# Editing a helical minibinder against a Rickettsia lysozyme inhibitor domain protein

The starting design was a 69-residue minibinder that laid two helices across the strands of its target, a C-type lysozyme inhibitor domain-containing protein from Rickettsia.

Target sequence: MRQISFILLTSILCISCNTTRIVKILEINKSAFQYESIDYQCENGRNLNVQYLNNDINNIALINLDNNVIIFSNVVAGSGVRYAARQYIWHTKIDYGILSDEISNTNLVCHQQKLKTNK

Starting binder sequence: DDDEEDERLYEKLRRAYNRQEDYLDAAEEARRNGRRFSPAIEANVSTARDASPFLREFLRAYQRYKRRQ

Here is the predicted structure of the unmutated complex.
Amino acid sequence: MRQISFILLTSILCISCNTTRIVKILEINKSAFQYESIDYQCENGRNLNVQYLNNDINNIALINLDNNVIIFSNVVAGSGVRYAARQYIWHTKIDYGILSDEISNTNLVCHQQKLKTNK
Amino acid sequence: DDDEEDERLYEKLRRAYNRQEDYLDAAEEARRNGRRFSPAIEANVSTARDASPFLREFLRAYQRYKRRQ
Repeated sequence: MRQISFILLTSILCISCNTTRIVKILEINKSAFQYESIDYQCENGRNLNVQYLNNDINNIALINLDNNVIIFSNVVAGSGVRYAARQYIWHTKIDYGILSDEISNTNLVCHQQKLKTNK
Repeated sequence: DDDEEDERLYEKLRRAYNRQEDYLDAAEEARRNGRRFSPAIEANVSTARDASPFLREFLRAYQRYKRRQ
């Protein structure tokens, strides 16, 4: 009883936390704020969670890097959606993004994870 | 346990906002002191500052929601 509930709760808690946070944010901002949390699977097995916070004018990406949330704001791009913060660039396309560090000249390609398989 | 998670999320967002405001203040001060930024960084600093009222409004709304819990 507890062991199955614990395992399912842990997995469901991660999913439920995202769902609960989305629902709570929608309740807070039902006319003013749009919130979306997307998980990405990156090269080398890294995972990246990006939270998007939007309205008609503002497009913000919140990215947790090294246990600090960094606020990226949208900037002009020729294609896709580009976000910048300090030396970092998060450039997204339909189902993937590239996290770049312009000081170290490194890129990390990340693909959006789908909710097709819950295991 | 939802109240503890809401508090943790709120505090994370508040700290990120404060760090962003400190960064933007420092960047603006550096510009006043003669530092030249690339056009891309100038655009980023400008759009980030334009978003500050939106982020403040969101944090304020979230704080009100949290207090109703």

On the binder's first helix, Glu5 and Asp6 formed salt bridges, while Ala16 rested against target Val69 and Ile71. On the second, Phe54 and Phe58 shared a hydrophobic patch around target Phe33 and Leu53.

All structures and outcomes here came from computational prediction, not from laboratory measurement. Each design was made from the best one so far, called the reference, and compared with it. Residues belong to the binder unless marked as the target's.

## Leucine 13 to valine and threonine 47 to alanine

This pair gave a large predicted gain and became the reference. On the first helix, Val13 settled against target Leu62, which leucine had only grazed. On the second, Ala47 remained marginal near target Ser73 and Val75. Leu9 and Lys12 also found new contacts, so the smaller side chains may have let the helices seat differently, though neither edit was tested alone.

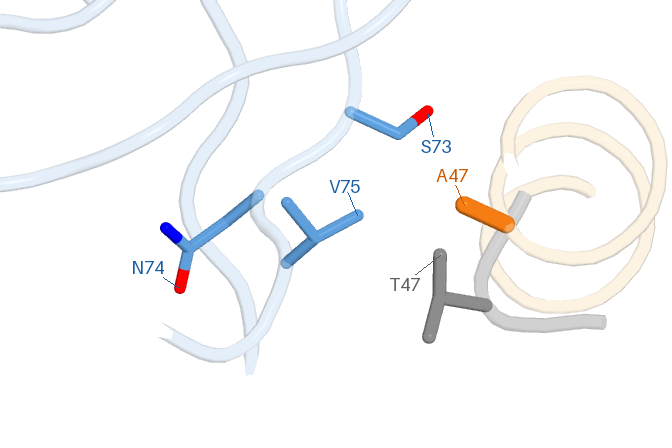
Threonine 47 to alanine, with the old side chain gray, the new one orange, and target Ser73, Asn74 and Val75 blue. The close-ups each come from a single predicted structure, whose polar contacts are dashed; only those that persist from model to model count as bonds in the text.

## Valine 13 to serine, isoleucine 41 to glutamine and arginine 68 to glutamate

A large predicted loss followed, and the binder could not be placed reliably. In the reference, Val13 met target Leu62 and Ile41 met target Gln87, while Arg68 had no consistent partner. Making two hydrophobic contact residues polar was a plausible cause.

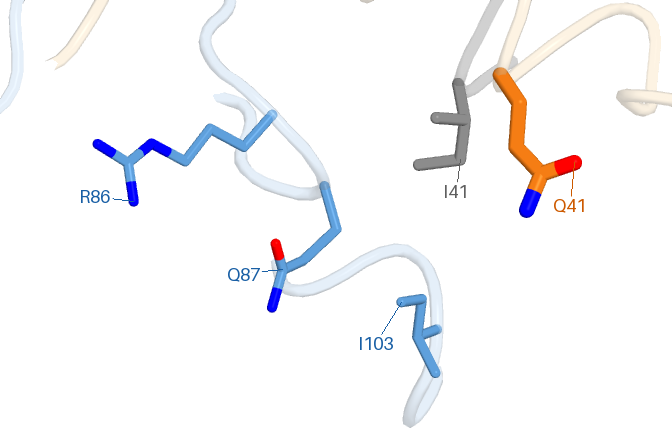
Isoleucine 41 to glutamine, overlaid on the earlier design's pose beside target Arg86, Gln87 and Ile103.

## Lysine 12 to threonine

Threonine produced a predicted gain and was carried forward. It gave up lysine's hydrogen bond to target Gln51 but stayed against target Val69. Elsewhere, Gln20 met target Ile71 and Tyr65 met target Ile28. A short, branched side chain may have suited this strand surface better than a long, charged one.

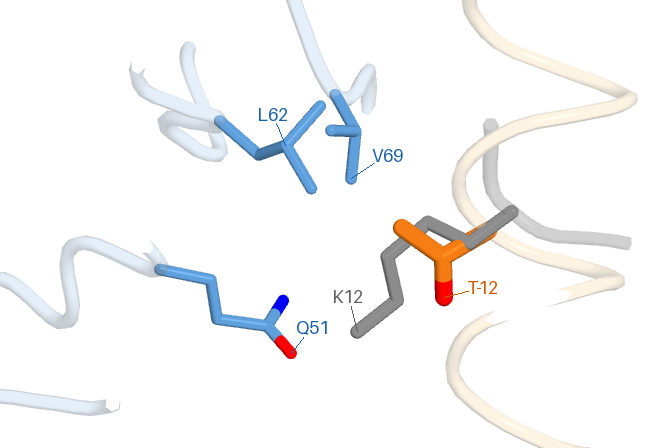
Lysine 12 to threonine, with target Gln51, Leu62 and Val69.

## Alanine 48 to leucine

Leucine at this second-helix site caused a large predicted loss. Alanine had just brushed target Ser73, whereas leucine pressed against target Ile71, Phe72 and Ser73. Meanwhile Val13 lost target Leu62, suggesting that the added bulk made local contacts at the expense of the overall fit.

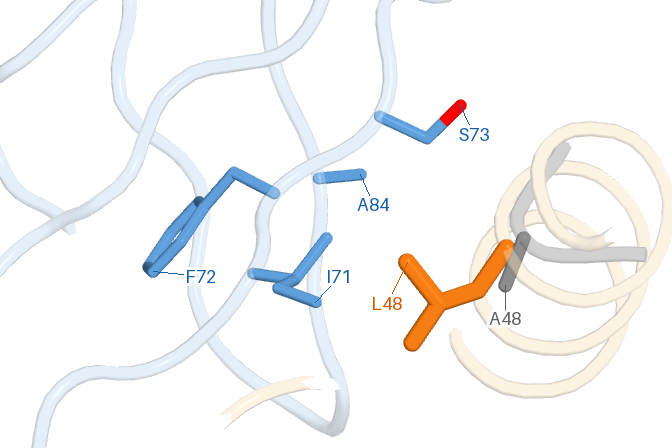
Alanine 48 to leucine, near target Ile71, Phe72 and Ser73.

## Leucine 9 to serine

The predicted loss from this single edit was large. Leu9 had lain against target Tyr35, a ring that the small, polar serine scarcely reached. The salt bridge from Asp6 to target Lys24 and the contact from Ile41 to target Gln87 also disappeared. Leucine probably helped anchor the first helix.

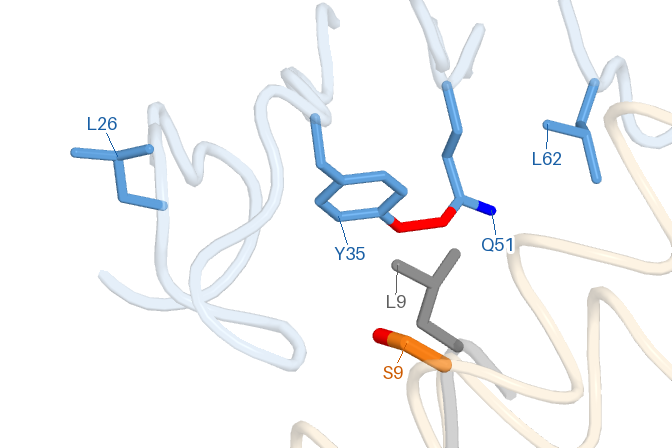
Leucine 9 to serine, among target Leu26, Tyr35, Gln51 and Leu62.

## Alanine 61 to glutamate

Glutamate left the prediction essentially unchanged, and the reference stood. Alanine's contact with target Ile28 gave way to a hydrogen bond with target Asn29, in the adjoining loop, and Tyr62 also lost target Ile28. The polar contact may simply have offset the lost packing.

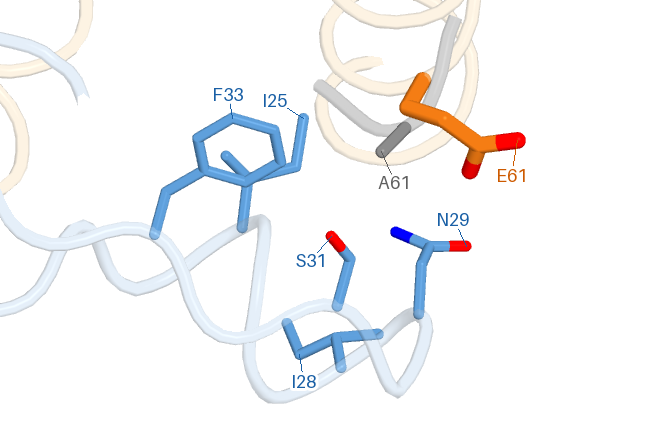
Alanine 61 to glutamate, beside target Ile28, Asn29 and Ser31.

## Aspartate 6 to leucine, phenylalanine 37 to leucine and alanine 51 to serine

Together these edits brought a predicted gain, and all three entered the reference. Position 6 exchanged a salt bridge with target Lys24 for hydrophobic contact with target Ile28. Ser51 offered a hydroxyl that alanine lacked and hydrogen-bonded to target Ser73. Loop residue 37 had no stable partner before or after, while Ile41 gained target Ile103. The benefit could not be assigned to any one edit.

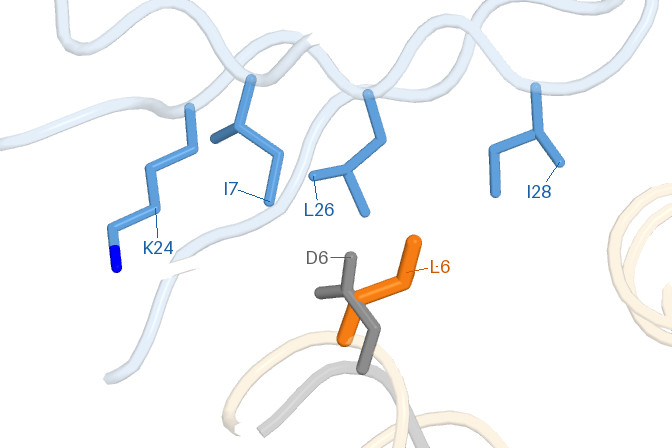
Aspartate 6 to leucine, with target Ile7, Lys24, Leu26 and Ile28.

## Leucine 6 to phenylalanine and asparagine 44 to aspartate

This design showed a predicted loss. Phe6 lay against target Lys24 and Tyr35 instead of target Ile28. Asp44 kept the hydrogen bond to the backbone of target Arg86 but lost target Ala84 and the bond to target Glu102, plausibly because aspartate lacks the amide donor and repels glutamate. Ile41 and Ser51 lost their contacts too, and either edit could have been responsible.

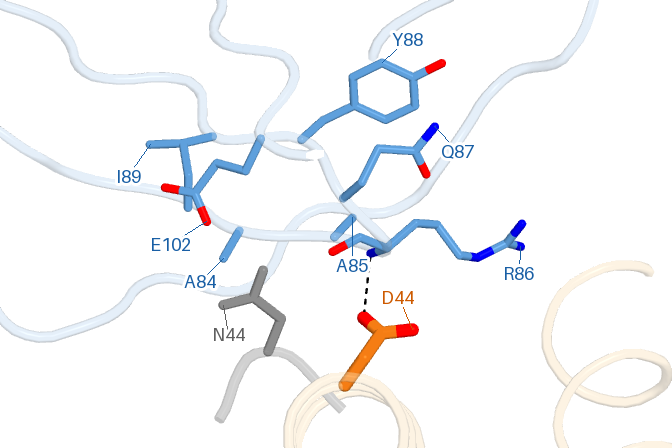
Asparagine 44 to aspartate, among target Ala84, Arg86 and Glu102.

## Alanine 48 to glycine and phenylalanine 54 to methionine

The prediction stayed level, and neither edit was kept. Gly48, like alanine, hardly met target Ser73. Met54 reproduced the ring's contacts, including target Phe33, Leu53 and Ile60, although Val13 lost target Leu62. A flexible hydrophobic side chain apparently could stand in for the aromatic one.

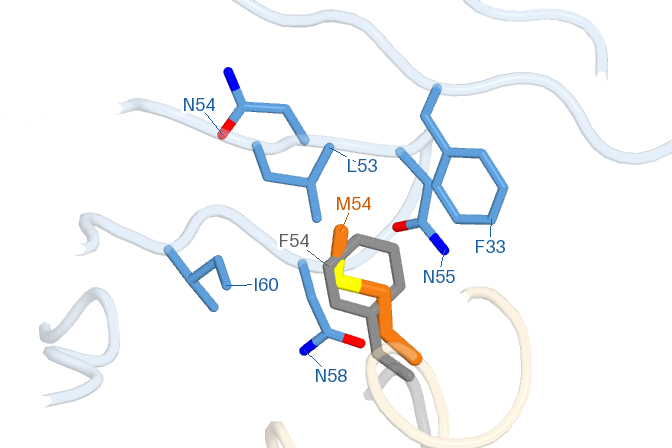
Phenylalanine 54 to methionine, with target Phe33, Leu53, Asn58 and Ile60.

## Leucine 6 to isoleucine, tyrosine 23 to phenylalanine and alanine 48 to leucine

The combination led to a predicted loss. Residue 6 shifted from target Ile28 to target Leu26, Phe23 kept tyrosine's contact with target Arg86, and Leu48 reached target Ala85. New contacts elsewhere did not compensate. Leu48 was the likeliest cause, given its earlier result alone.

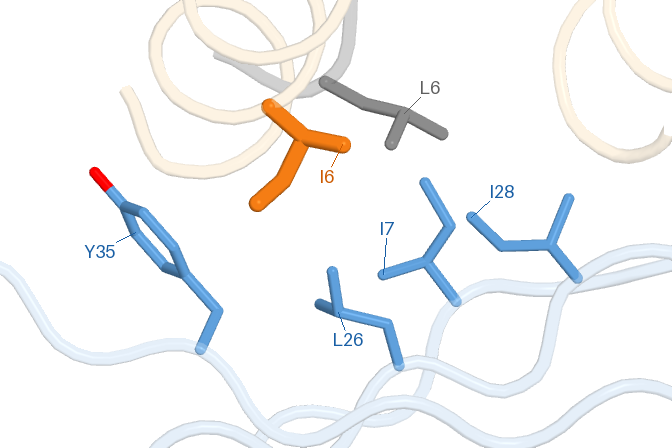
Leucine 6 to isoleucine, near target Leu26, Ile28 and Tyr35.

## Tyrosine 65 to arginine

Arginine made no appreciable predicted difference and was not retained. Near the end of the second helix, tyrosine had touched target Ser5, while arginine leaned on target Ile28. One peripheral contact seemed to be worth about as much as the other.

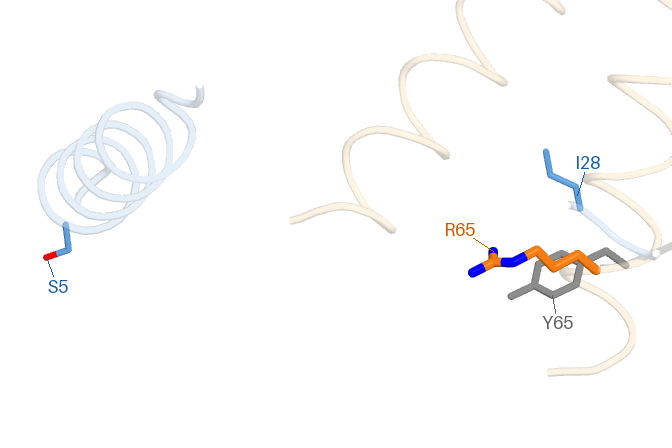
Tyrosine 65 to arginine, with target Ser5 and Ile28.

## Phenylalanine 54 to leucine, phenylalanine 58 to isoleucine and arginine 64 to serine

These edits incurred a large predicted loss. Of the broad patch under Phe54, leucine retained only target Asn58. Ile58 held target Phe33 but lost target Ile28 and Leu53. Arg64 had merely skimmed target Asn29, so removing both rings from the hydrophobic center probably mattered more than introducing the serine.

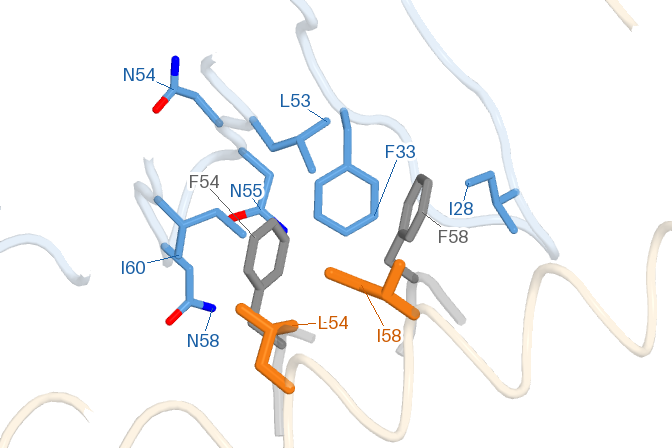
Phenylalanine 54 to leucine and phenylalanine 58 to isoleucine, with target Ile28, Phe33, Leu53 and Asn58.

## Alanine 61 to lysine

With lysine, the design was predicted to be on a par with the reference, which stayed in place. Lys61 kept target Ile28 and hydrogen-bonded to target Ser31 and, through the backbone, to target Asn29, while Glu57 lost target Phe33. Exposed hydrogen bonds compete with water, which may explain their small return.

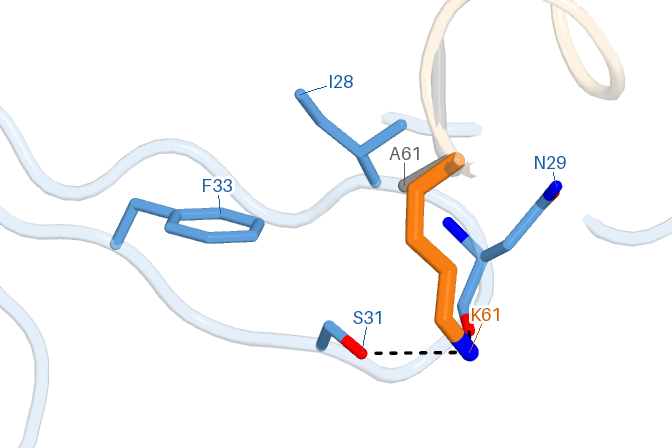
Alanine 61 to lysine, beside target Ile28, Asn29, Ser31 and Phe33.

## Arginine 19 to aspartate, tyrosine 65 to tryptophan and arginine 68 to glutamine

The net predicted effect was neutral, so none was kept. Asp19 lost arginine's contact with target Asn68 and its hydrogen bond to the backbone of target Val69, and Gln68 lost a bond to target Gln3. Trp65 left target Ser5 to spread over target Arg2, Ile4 and Ile28. These changes may have cancelled, or each may have mattered little.

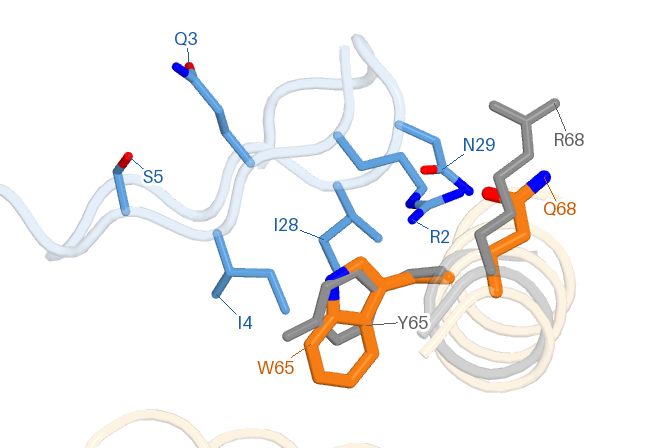
Tyrosine 65 to tryptophan and arginine 68 to glutamine, near target Arg2, Gln3, Ile4 and Ile28.

## Alanine 40 to glutamine

Glutamine yielded neither a predicted gain nor a loss and was set aside. From early in the second helix it reached target Glu102, which alanine had barely approached. Added contact with this charged loop residue appeared to be worth little.

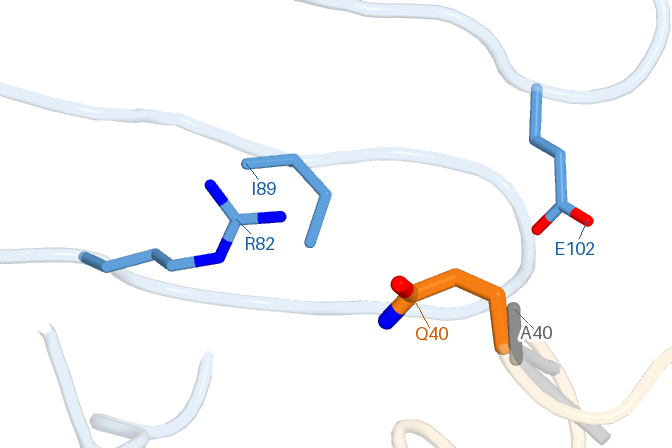
Alanine 40 to glutamine, with target Arg82, Ile89 and Glu102.

## Arginine 19 to tyrosine and phenylalanine 54 to isoleucine

This pair roughly matched the reference in prediction and did not replace it. Tyr19 traded the hydrogen bond to target Val69 for contact with target Ile70 and Arg86. Ile54 preserved phenylalanine's partners and added a backbone hydrogen bond to target Asn58. With Phe58 present, position 54 again seemed not to need a ring.

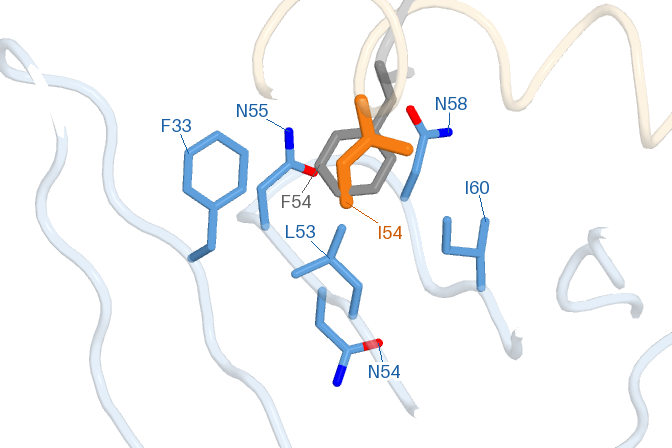
Phenylalanine 54 to isoleucine, among target Phe33, Leu53, Asn58 and Ile60.

## Aspartate 2 to leucine and leucine 6 to arginine

Little changed in the prediction, and the reference remained. Leu2 lost aspartate's contact with target Ile7 and only grazed target Leu26. Arg6 still lay against target Ile28, perhaps using the nonpolar part of its side chain as leucine had.

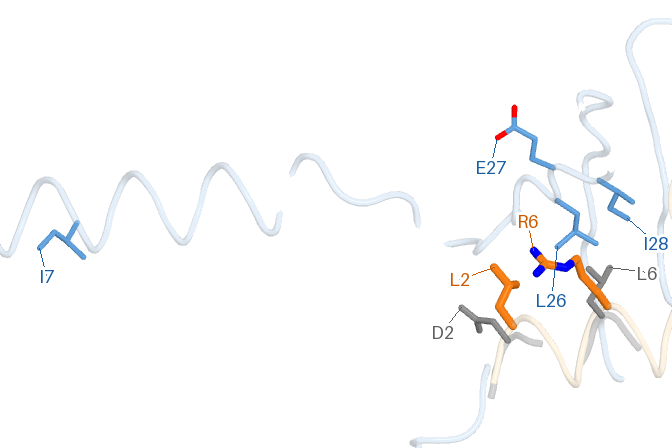
Aspartate 2 to leucine and leucine 6 to arginine, with target Ile7, Leu26 and Ile28.

## Valine 13 to methionine, alanine 48 to leucine and phenylalanine 58 to valine

The result was a large predicted loss. Met13 kept target Leu62 and added target Leu53, and Leu48 met target Ala85. Val58, however, held only target Phe33, losing target Ile28 and Leu53. Both extra bulk at 48 and a smaller residue at 58 echoed earlier losses, leaving methionine's own effect unknown.

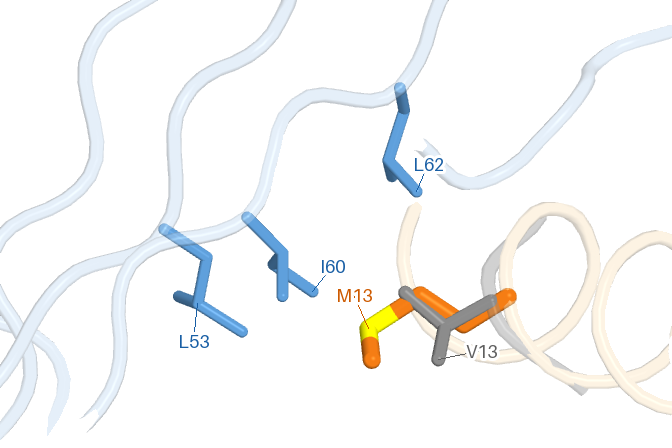
Valine 13 to methionine, near target Leu53, Ile60 and Leu62.

## Arginine 19 to aspartate, serine 52 to alanine and leucine 55 to valine

No clear predicted change emerged, and the edits were not adopted. Asp19 again gave up target Asn68 and Val69, residue 52 had no lasting contact in either form, and Val55 maintained leucine's contact with target Ile71. The contacts of Arg19 therefore looked dispensable.

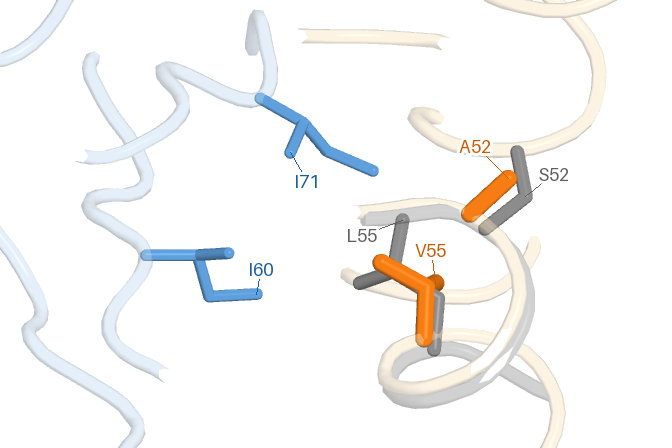
Leucine 55 to valine and serine 52 to alanine, with target Ile60 and Ile71.

## The final design and what the target favored

The best design arose when aspartate 6 to leucine, phenylalanine 37 to leucine and alanine 51 to serine joined the earlier leucine 13 to valine, threonine 47 to alanine and lysine 12 to threonine. It showed a large predicted gain over the start, with a confidently modelled interface.

Final binder sequence: DDDEELERLYETVRRAYNRQEDYLDAAEEARRNGRRLSPAIEANVSAARDSSPFLREFLRAYQRYKRRQ

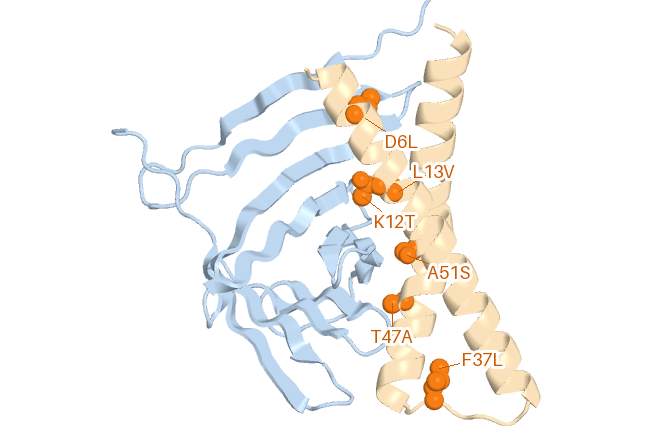
The final complex, with the target pale blue, the binder pale orange and side chains that differ from the start as orange spheres.

The predictions favored a hydrophobic face fitted closely to the target's strands. On the first helix, that meant Leu9 against target Tyr35 and compact Thr12 and Val13 against target Val69 and Leu62. On the second, positions 54 and 58 covered target Phe33 and Leu53. Phenylalanine, methionine or isoleucine served at 54, whereas both designs that shrank Phe58, each alongside other edits, fared far worse.

Around this center, the favored design placed Leu6 on target Ile28, Ile41 on target Gln87 and Ile103, and neutral hydrogen-bonding side chains at 44 and 51, facing target Glu102 and Ser73. None of these was tested alone. Positions 19, 40, 61 and 65 tolerated quite different chemistry without benefit.

The predictions argued against leucine's bulk at 48, where alanine or glycine sufficed, and against a small polar residue at 9. Less directly, they disfavored polar residues at 13 and 41, a negative charge at 44, and removal of the ring at 58.